# Nanobody variants against TusB

The target is the sulfurtransferase complex subunit TusB from an unclassified Neptuniibacter.

Target sequence: MILHLLNKSHNNTQLLNRMLASVKEKDTVLVIEDGVYAALSANASLFSDLPESCKLFALEPDVSARGITDKLSTRFTLATDEQFVELSCKMNKVVSWF

Starting nanobody, numbered sequentially rather than by an antibody scheme: QVQLQESGGGLVQPGGSLTLSCAASGYTSSIALYGWFRQAPGKENEGVAAILADTGRATYADSVKGRFTISRDNAKDTVYLRMNSLKPEDTAIYYCASLGSVGDDPDGDPYWGQGTQVTVSS

Backbone model:
């Protein structure tokens, strides 16, 4: 089980597509910094091919700082800083897509 | 291969301070994240703090926010945990870990140090 971190917006389509191709069953995606824009409801279709067992999170401070808290896709759950540290502890590997 | 060596642990009174160091060697350019973790006797491993290798962004567990600071020396592969206002509940073995790999290259599991004991007791 791998934690995938993404810090670039969905406009970097090559990076996003490389990450999506690497995500497997029971992996977790956490979007941070500008990556939180990928979690907007308008972008929900970008993640439609991921396995249902995958968990998708957006880092709450980054969402709040950008003023998009109310516009997130229902597929994404907000994660706190504490949850970010906890995921890093529980997952077998962390991969950064920066 | 990455090797990690912690140092700086010890016995300290409540309210005291310690700084832990973690020296990384080997193929450190592939590391996405460094973390400090701790395990008290009979408890699960607990994440304490993490720092992203590329950006230097630090993230903390709620139990240590405002008291602990994780930092990284960009010129050296060394990560620090400055611990202030220590409490008895901070007593644990503290582990440094290097987590992650680049992209599609899953060369291995996370690397862990051997741990350093921190004891907070009067």

All structures and binding outcomes described here are computed, not measured.

## Step 1: leucine 99 to glutamine

Leu99, in the binder's CDR3 loop, rests against target Val94 and is changed to glutamine. The predicted result is a setback. The variant cannot be placed reliably on the target, so a need for a nonpolar side chain here is only an inference.

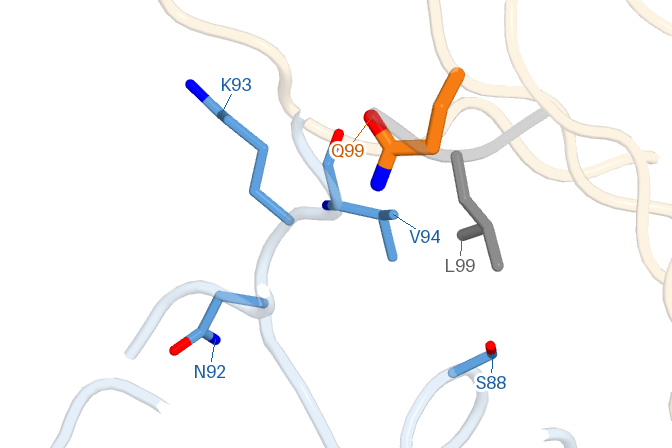
Leucine 99 (gray) to glutamine (orange), overlaid on the earlier pose, with target Ser88, Asn92, Lys93 and Val94 (blue). Dashes in these pictures mark polar contacts in a single prediction; some don't hold up in repeat predictions, and the text doesn't count them.

## Step 2: aspartate 109 to asparagine, proline 110 to glutamine

In the starting CDR3, Asp109 has no lasting target contact, and Pro110 grazes target Asn92 and Lys93. With both changed, predicted recognition is intact. Gln110 packs against target Lys93, while the backbone of binder Gly108 loses its hydrogen bond to that lysine, perhaps an even trade. The start remains the running best.

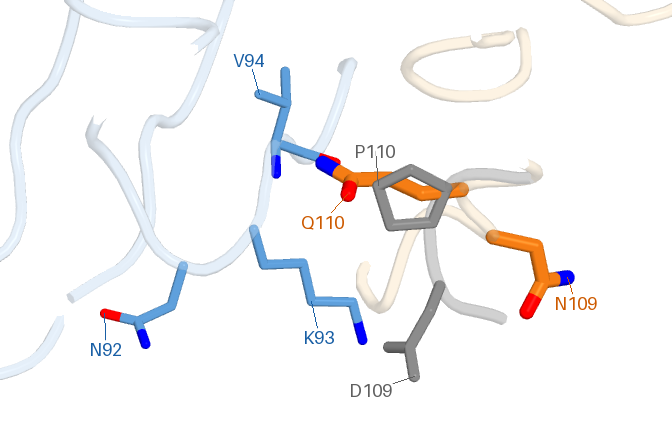
Aspartate 109 to asparagine and proline 110 to glutamine near target Asn92, Lys93 and Val94, with the old binder overlaid on the new pose.

## Step 3: alanine 32 to leucine

Ala32 in CDR1 makes only faint contact with target Ser96. Leucine here is predicted to hinder binding. No dependable model of the complex emerges, so crowding by the larger side chain is just a possibility.

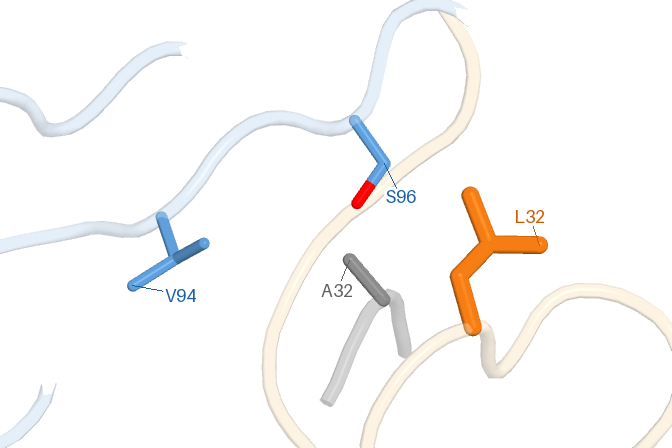
Alanine 32 to leucine, with target Val94 and Ser96.

## Step 4: aspartate 109 to serine

Asp109 in CDR3, which has no stable partner on the target, becomes serine. The change is computed to be neutral and is not kept. Ser109 brushes target Lys93, and binder Gly108 again loses its backbone hydrogen bond to that residue. Neither this bond nor the charge at 109 appears essential.

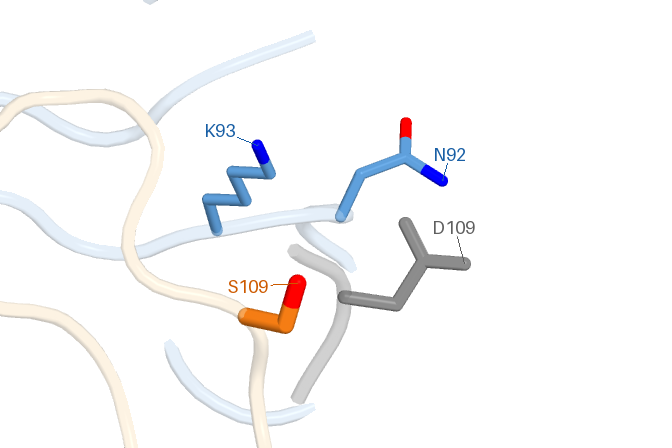
Aspartate 109 to serine, with target Asn92 and Lys93.

## Step 5: glycine 103 to arginine, proline 110 to asparagine

Both CDR3 residues touch the target lightly, Gly103 at Arg18 and Trp97, and Pro110 at Asn92 and Lys93. In the double variant, predicted recognition is far better, and it becomes the running best.

Arg103 forms a backbone-to-backbone hydrogen bond with target Ser96 and also bonds to the backbone of target Phe98. Asn110 skims target Met91 through Val94, while binder Pro106 and Gly108 lose their backbone bonds to target Lys93. Removing the rigid proline may let the loop settle differently, but this step cannot separate the two changes.

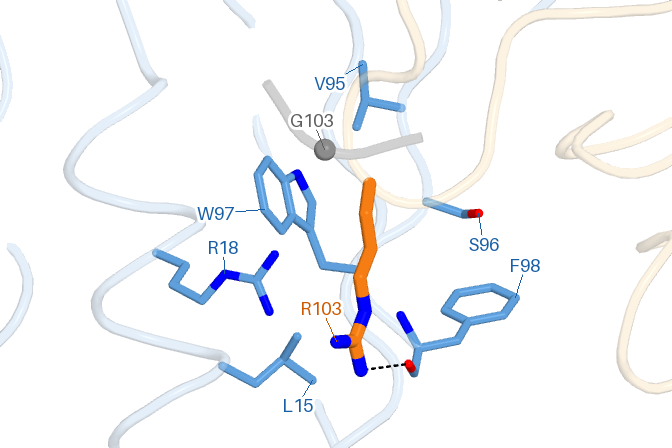
Glycine 103 to arginine, with target Arg18, Ser96, Trp97 and Phe98.

## Step 6: glycine 100 to serine

In the running best, Gly100 of CDR3 just reaches target Val94. Serine in its place is expected to hinder binding. Ser100 grazes target Lys93 and Val94, but neighboring Ser101 loses its backbone pairing with target Val94 and Ser96. Binder Asp62 also loses a backbone hydrogen bond to target Glu82. Glycine probably permits a loop shape that lets the two backbones pair.

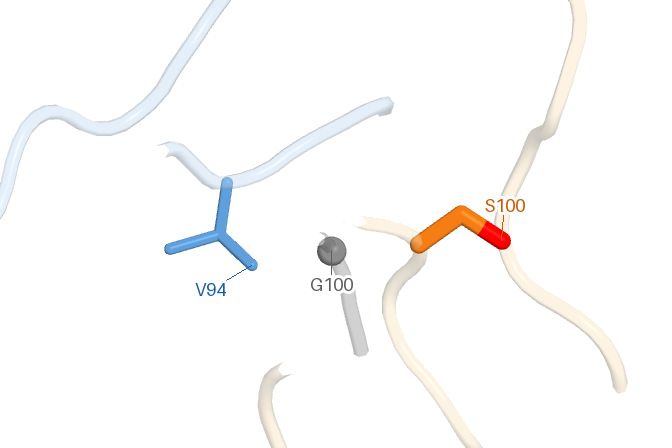
Glycine 100 to serine, with target Val94.

## Step 7: alanine 32 to glutamine

Ala32 of CDR1, now in light contact with target Val94 and Ser96, becomes glutamine. The modelled outcome is a setback. Gln32 lies against target Ser96, but binder Asp54 no longer packs against target Phe98, and the hydrogen bond from binder Asp62 to target Glu82 disappears. The longer side chain may push other parts of the binder away.

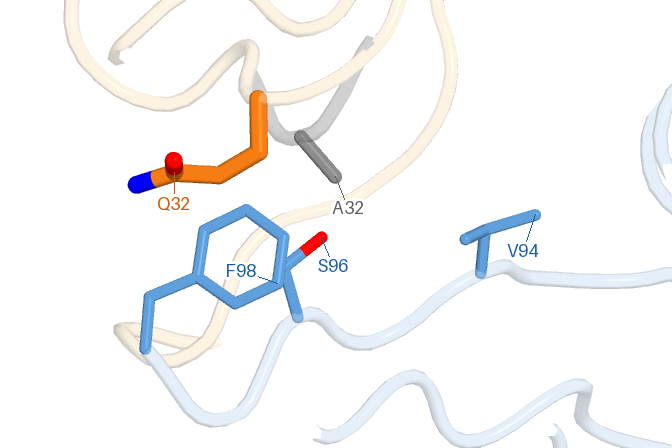
Alanine 32 to glutamine, with target Val94, Ser96 and Phe98.

## Step 8: aspartate 104 to phenylalanine

Asp104 in CDR3 forms a salt bridge with target Lys93 and leans on target Val95. In the phenylalanine variant, predicted recognition is poorer. The ring only brushes target Arg18, although binder Pro106 regains its backbone bond to target Lys93. That bond apparently cannot make up for the lost charge pair and packing.

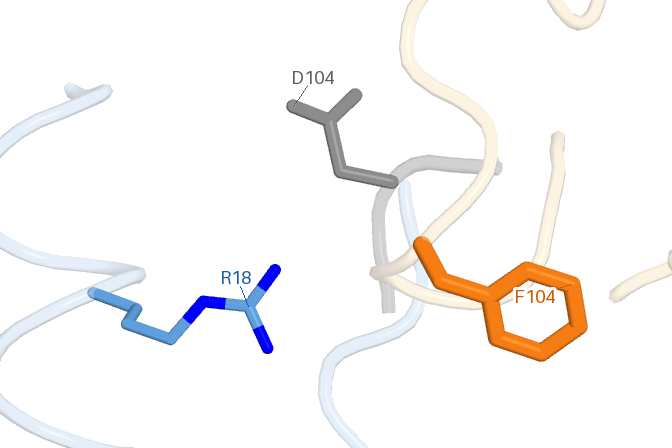
Aspartate 104 to phenylalanine near target Arg18, with the old binder overlaid on the new pose.

## Step 9: alanine 32 to phenylalanine

Ala32, whose contact with target Val94 and Ser96 is marginal, takes on an aromatic ring. For this binder, the change is predicted to hinder binding.

Phe32 packs against target Leu5, Ser96 and Phe98, and binder Asn45 meets target Cys89. However, binder Leu33 moves from target Val94 to Phe84, binder Asp54 leaves target Phe98, and binder Lys65 loses its salt bridge with target Asp81. Leucine, glutamine and phenylalanine all do worse than alanine, which suggests that size is the limit here.

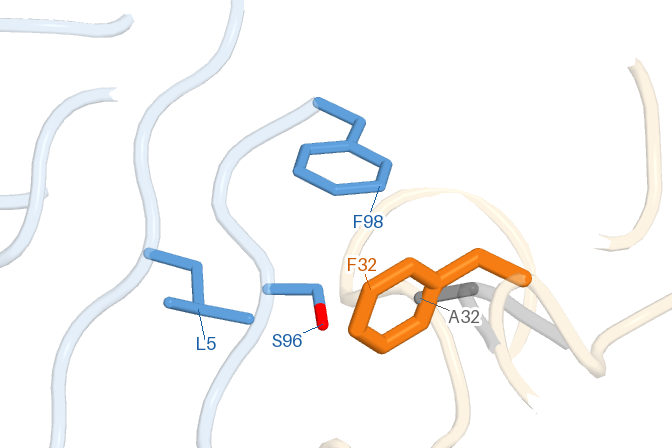
Alanine 32 to phenylalanine near target Leu5, Ser96 and Phe98, with the old binder overlaid on the new pose.

## Step 10: threonine 59 to glutamine

Thr59 in CDR2 sits against Phe84 on a target helix. Glutamine is a predicted improvement and is carried forward. Gln59 packs against both Asp81 and Phe84 of the target, although the salt bridge from binder Lys65 to Asp81 is lost. A longer, uncharged polar side chain probably suits this partly aromatic, partly acidic surface.

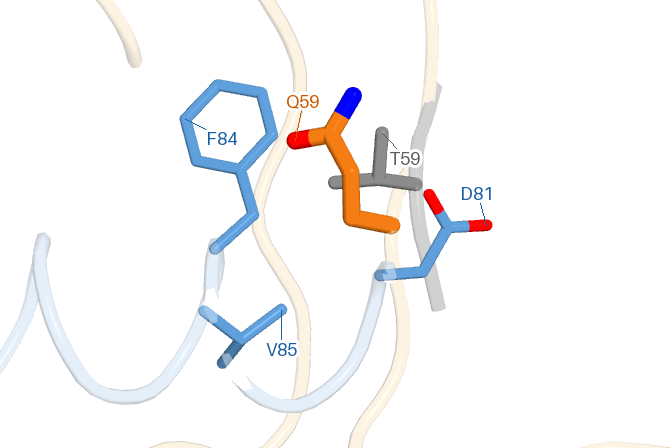
Threonine 59 to glutamine, with target Asp81, Phe84 and Val85.

## Step 11: threonine 55 to lysine, alanine 58 to histidine

In CDR2, Thr55 grazes target Glu33 and Ala58 grazes target Asp81. With both replaced, computed recognition is poorer. Lys55 finds no lasting partner despite the nearby glutamate, His58 stays in faint contact with target Asp81, and binder Phe37 gains packing against target Ser88. These contacts do not explain the decline.

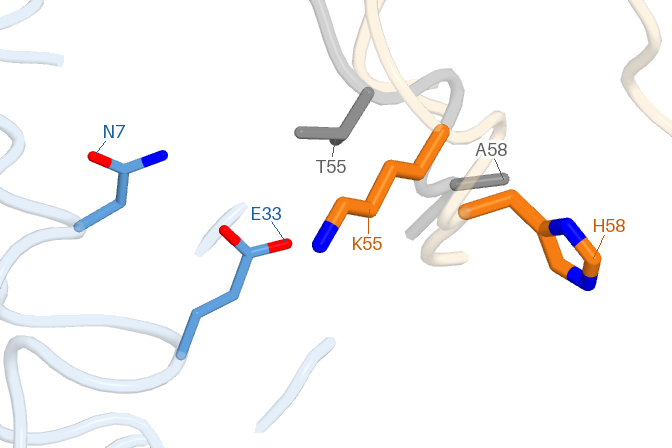
Threonine 55 to lysine and alanine 58 to histidine, with target Asn7 and Glu33.

## Step 12: glycine 100 to arginine, glycine 108 to arginine

In CDR3, Gly100 now has no persistent target contact, and Gly108 lightly touches target Lys93. Arginine at both positions is predicted to hinder binding severely.

Arg100 and Arg108 only skim target Ser96 and Lys93, respectively, while binder Phe37 and Val102 gain packing against target Ser88 and Val95. Lost glycine flexibility or positive charge near target Lys93 could be responsible, and neither change can be singled out.

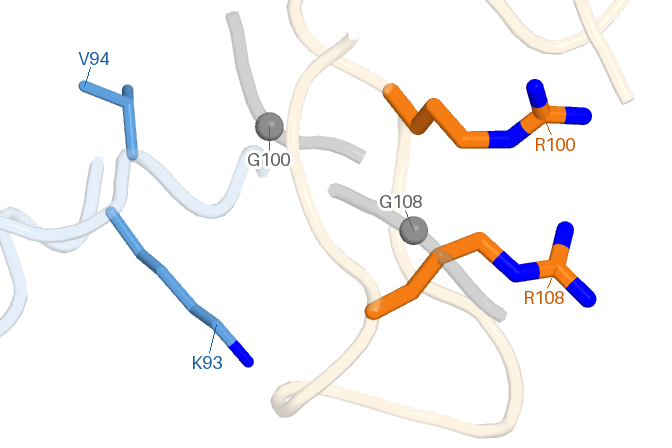
Glycine 100 to arginine and glycine 108 to arginine, with target Lys93 and Val94.

## Step 13: arginine 103 to glycine

Arg103 of CDR3, which in the running best only brushes target Phe98, reverts to glycine. The prediction is an improvement, and this variant becomes the running best.

Gly103 pairs its backbone with that of target Ser96. Binder Arg57 gains a salt bridge with target Glu33, Gln59 reaches target Val85, and the Asp105 backbone bonds to target Lys93. Backbone pairing needs no side chain, and glycine may let the loop sit more easily. By inference, the gain in step 5 probably owes more to Asn110.

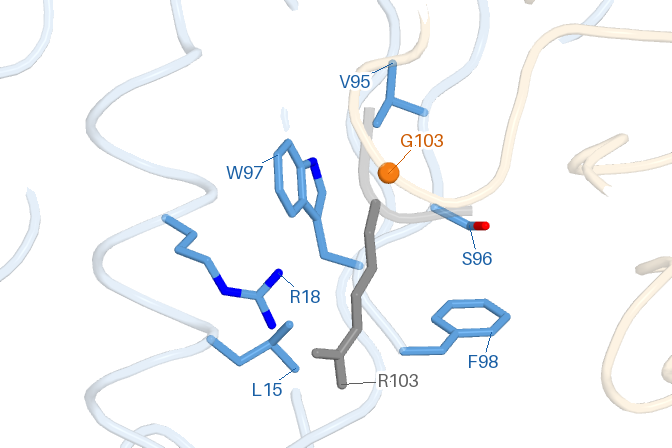
Arginine 103 to glycine, with target Arg18, Ser96, Trp97 and Phe98.

## Step 14: aspartate 104 to arginine

Asp104 of CDR3 holds its salt bridge with target Lys93 and now rests on target Trp97. With the charge reversed by arginine, modelled recognition is poorer.

Arg104 loses the bridge and scarcely reaches Trp97. Binder Asp109 takes over the pairing with target Lys93, and Leu99 meets target Val94 as Leu33 shifts from it to target Phe84. Binder Arg57 and Gln59 lose target Glu33 and Val85, respectively. Together with step 8, this suggests that position 104 needs a short acidic side chain.

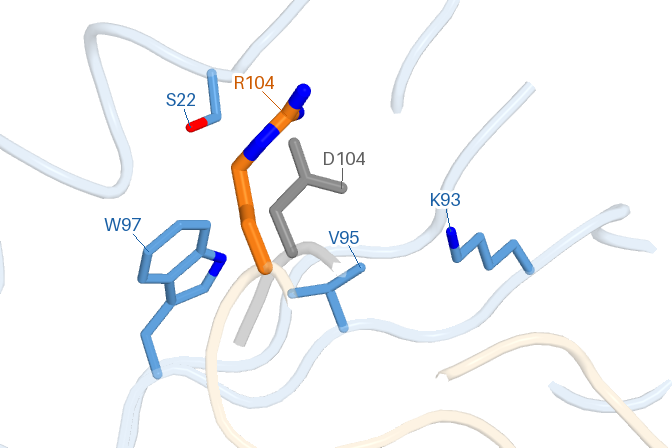
Aspartate 104 to arginine, with target Ser22, Lys93, Val95 and Trp97.

## Step 15: glutamine 59 to threonine, proline 106 to aspartate

Gln59 in CDR2 spans target Asp81, Phe84 and Val85, while Pro106 in CDR3 grazes target Lys93. The two changes together are expected to hinder binding.

Thr59 keeps the first two contacts but loses Val85, and binder Lys65 regains its bridge with target Asp81. Asp106 touches target Lys93 faintly, without forming a salt bridge. A cost from threonine's shorter reach would agree with step 10, although Asp106 may also contribute.

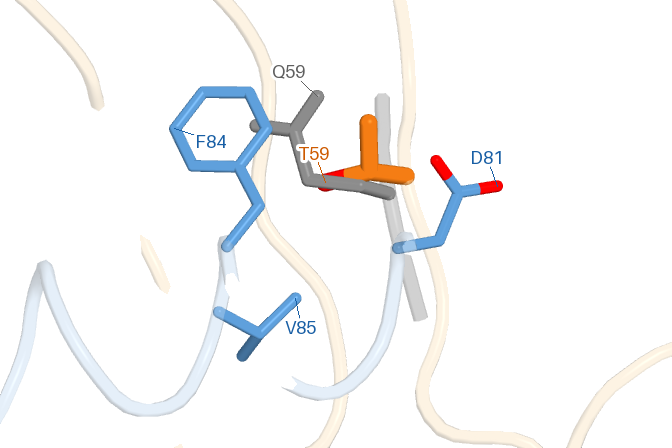
Glutamine 59 to threonine, with target Asp81, Phe84 and Val85.

## Step 16: aspartate 105 to tyrosine, asparagine 110 to threonine

In CDR3, the Asp105 backbone hydrogen-bonds to target Lys93, and Asn110 bonds to the backbone of the target loop at Met91 and Asn92. Changing both is a large predicted setback.

Neither Tyr105 nor Thr110 keeps a stable contact, and the binder shifts on the target. Binder Asp109 gains a bridge with target Lys93, but Leu99 comes away from target Ser88 and Asp104 from target Trp97. Threonine may be too short to replace asparagine's bonds, though the bulky tyrosine could equally drive the shift.

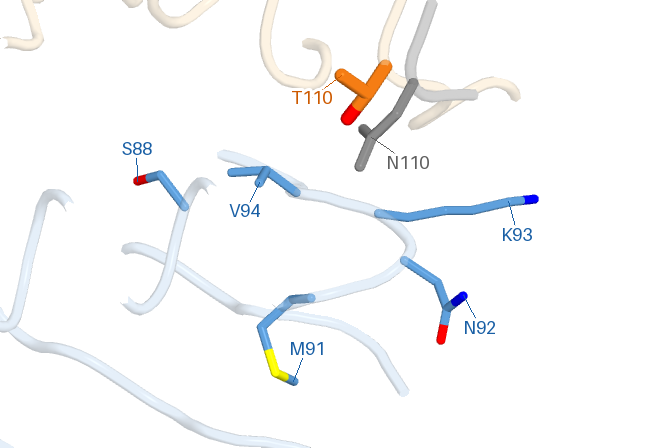
Asparagine 110 to threonine, with target Ser88 and Met91 through Val94.

## Step 17: arginine 57 to aspartate, leucine 99 to phenylalanine

Arg57 in CDR2 forms salt bridges with target Glu33 and Asp62, and Leu99 in CDR3 lies against target Ser88. In the double variant, predicted recognition is far poorer. Its placement is too uncertain to assign contacts. Repulsion between Asp57 and the target's acidic pair is plausible, as is crowding by Phe99, and their effects cannot be separated.

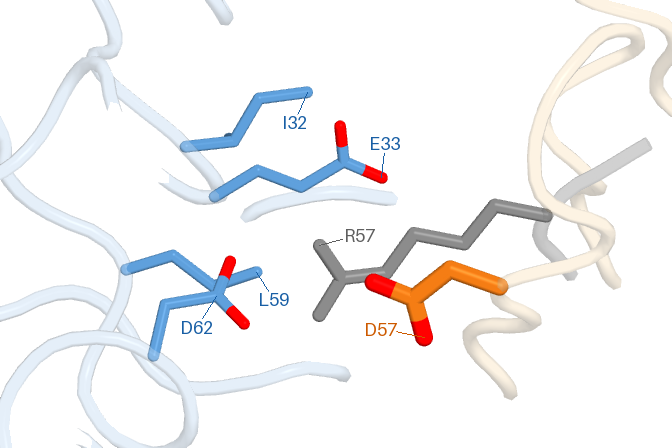
Arginine 57 to aspartate, with target Ile32, Glu33, Leu59 and Asp62.

## Step 18: arginine 57 to lysine

Arg57, bridging target Glu33 and Asp62, becomes lysine, which is also positively charged. This change is predicted to hinder binding.

Lys57 keeps the salt bridge with target Asp62 but merely packs against Glu33. Binder Gln59 loses target Val85 and Asp104 loses target Trp97, while Lys65 regains its bridge with target Asp81. Arginine's broad guanidinium group probably engages both carboxylates more readily than lysine's single amine.

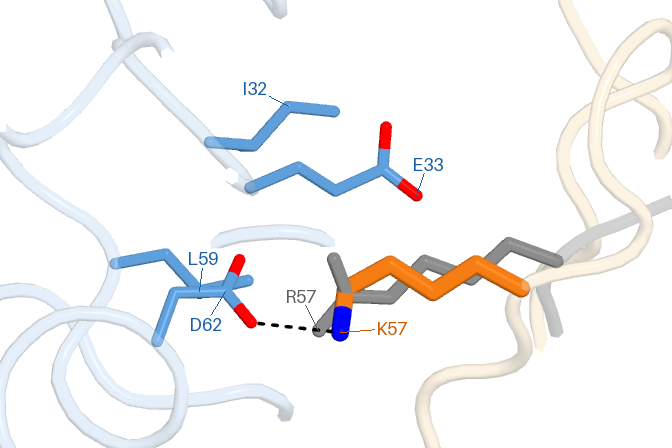
Arginine 57 to lysine, with target Ile32, Glu33, Leu59 and Asp62.

## Final design: threonine 59 to glutamine, proline 110 to asparagine

The best design overall is the step 13 variant, which differs from the start only by Gln59 and Asn110. It is predicted to bind far better than the start, and its interface is modelled with confidence.

Final sequence: QVQLQESGGGLVQPGGSLTLSCAASGYTSSIALYGWFRQAPGKENEGVAAILADTGRAQYADSVKGRFTISRDNAKDTVYLRMNSLKPEDTAIYYCASLGSVGDDPDGDNYWGQGTQVTVSS

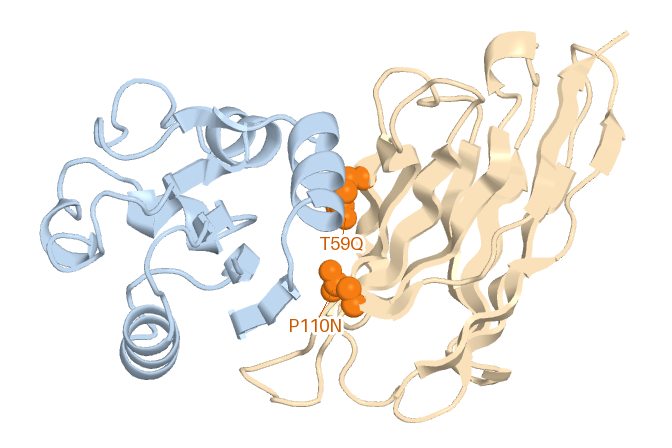
The whole final complex, with the target pale blue, the binder pale orange, and binder Gln59 and Asn110 as orange spheres.

## What the predictions favor

The predictions favor a CDR3 that lies along the target strand from Lys93 to Phe98. Binder Ser101 pairs its backbone with target Val94 and Ser96, Gly103 pairs with target Ser96, and the Asp105 backbone bonds to target Lys93. Glycine is preferred at 100 and 103, probably because it allows this fit. Position 104 favors aspartate opposite target Lys93, and asparagine at 110 appears to suit the backbone of target Met91 and Asn92. Leucine remains the best residue tried at 99, beside target Ser88, whereas position 109 tolerates small neutral polar residues in the starting design.

In CDR2, the predictions favor arginine at 57, spanning target Glu33 and Asp62, and glutamine at 59, covering target Asp81, Phe84 and Val85. Binder Leu52 and Asp54 rest on target Phe98, and in CDR1, Ala32 and Leu33 rest on target Val94.

The changes to avoid are larger side chains at 32 or 100, loss of the acid at 104, and replacement of Arg57, even by lysine. As position 32 suggests, extra local packing is a poor trade when it displaces contacts elsewhere.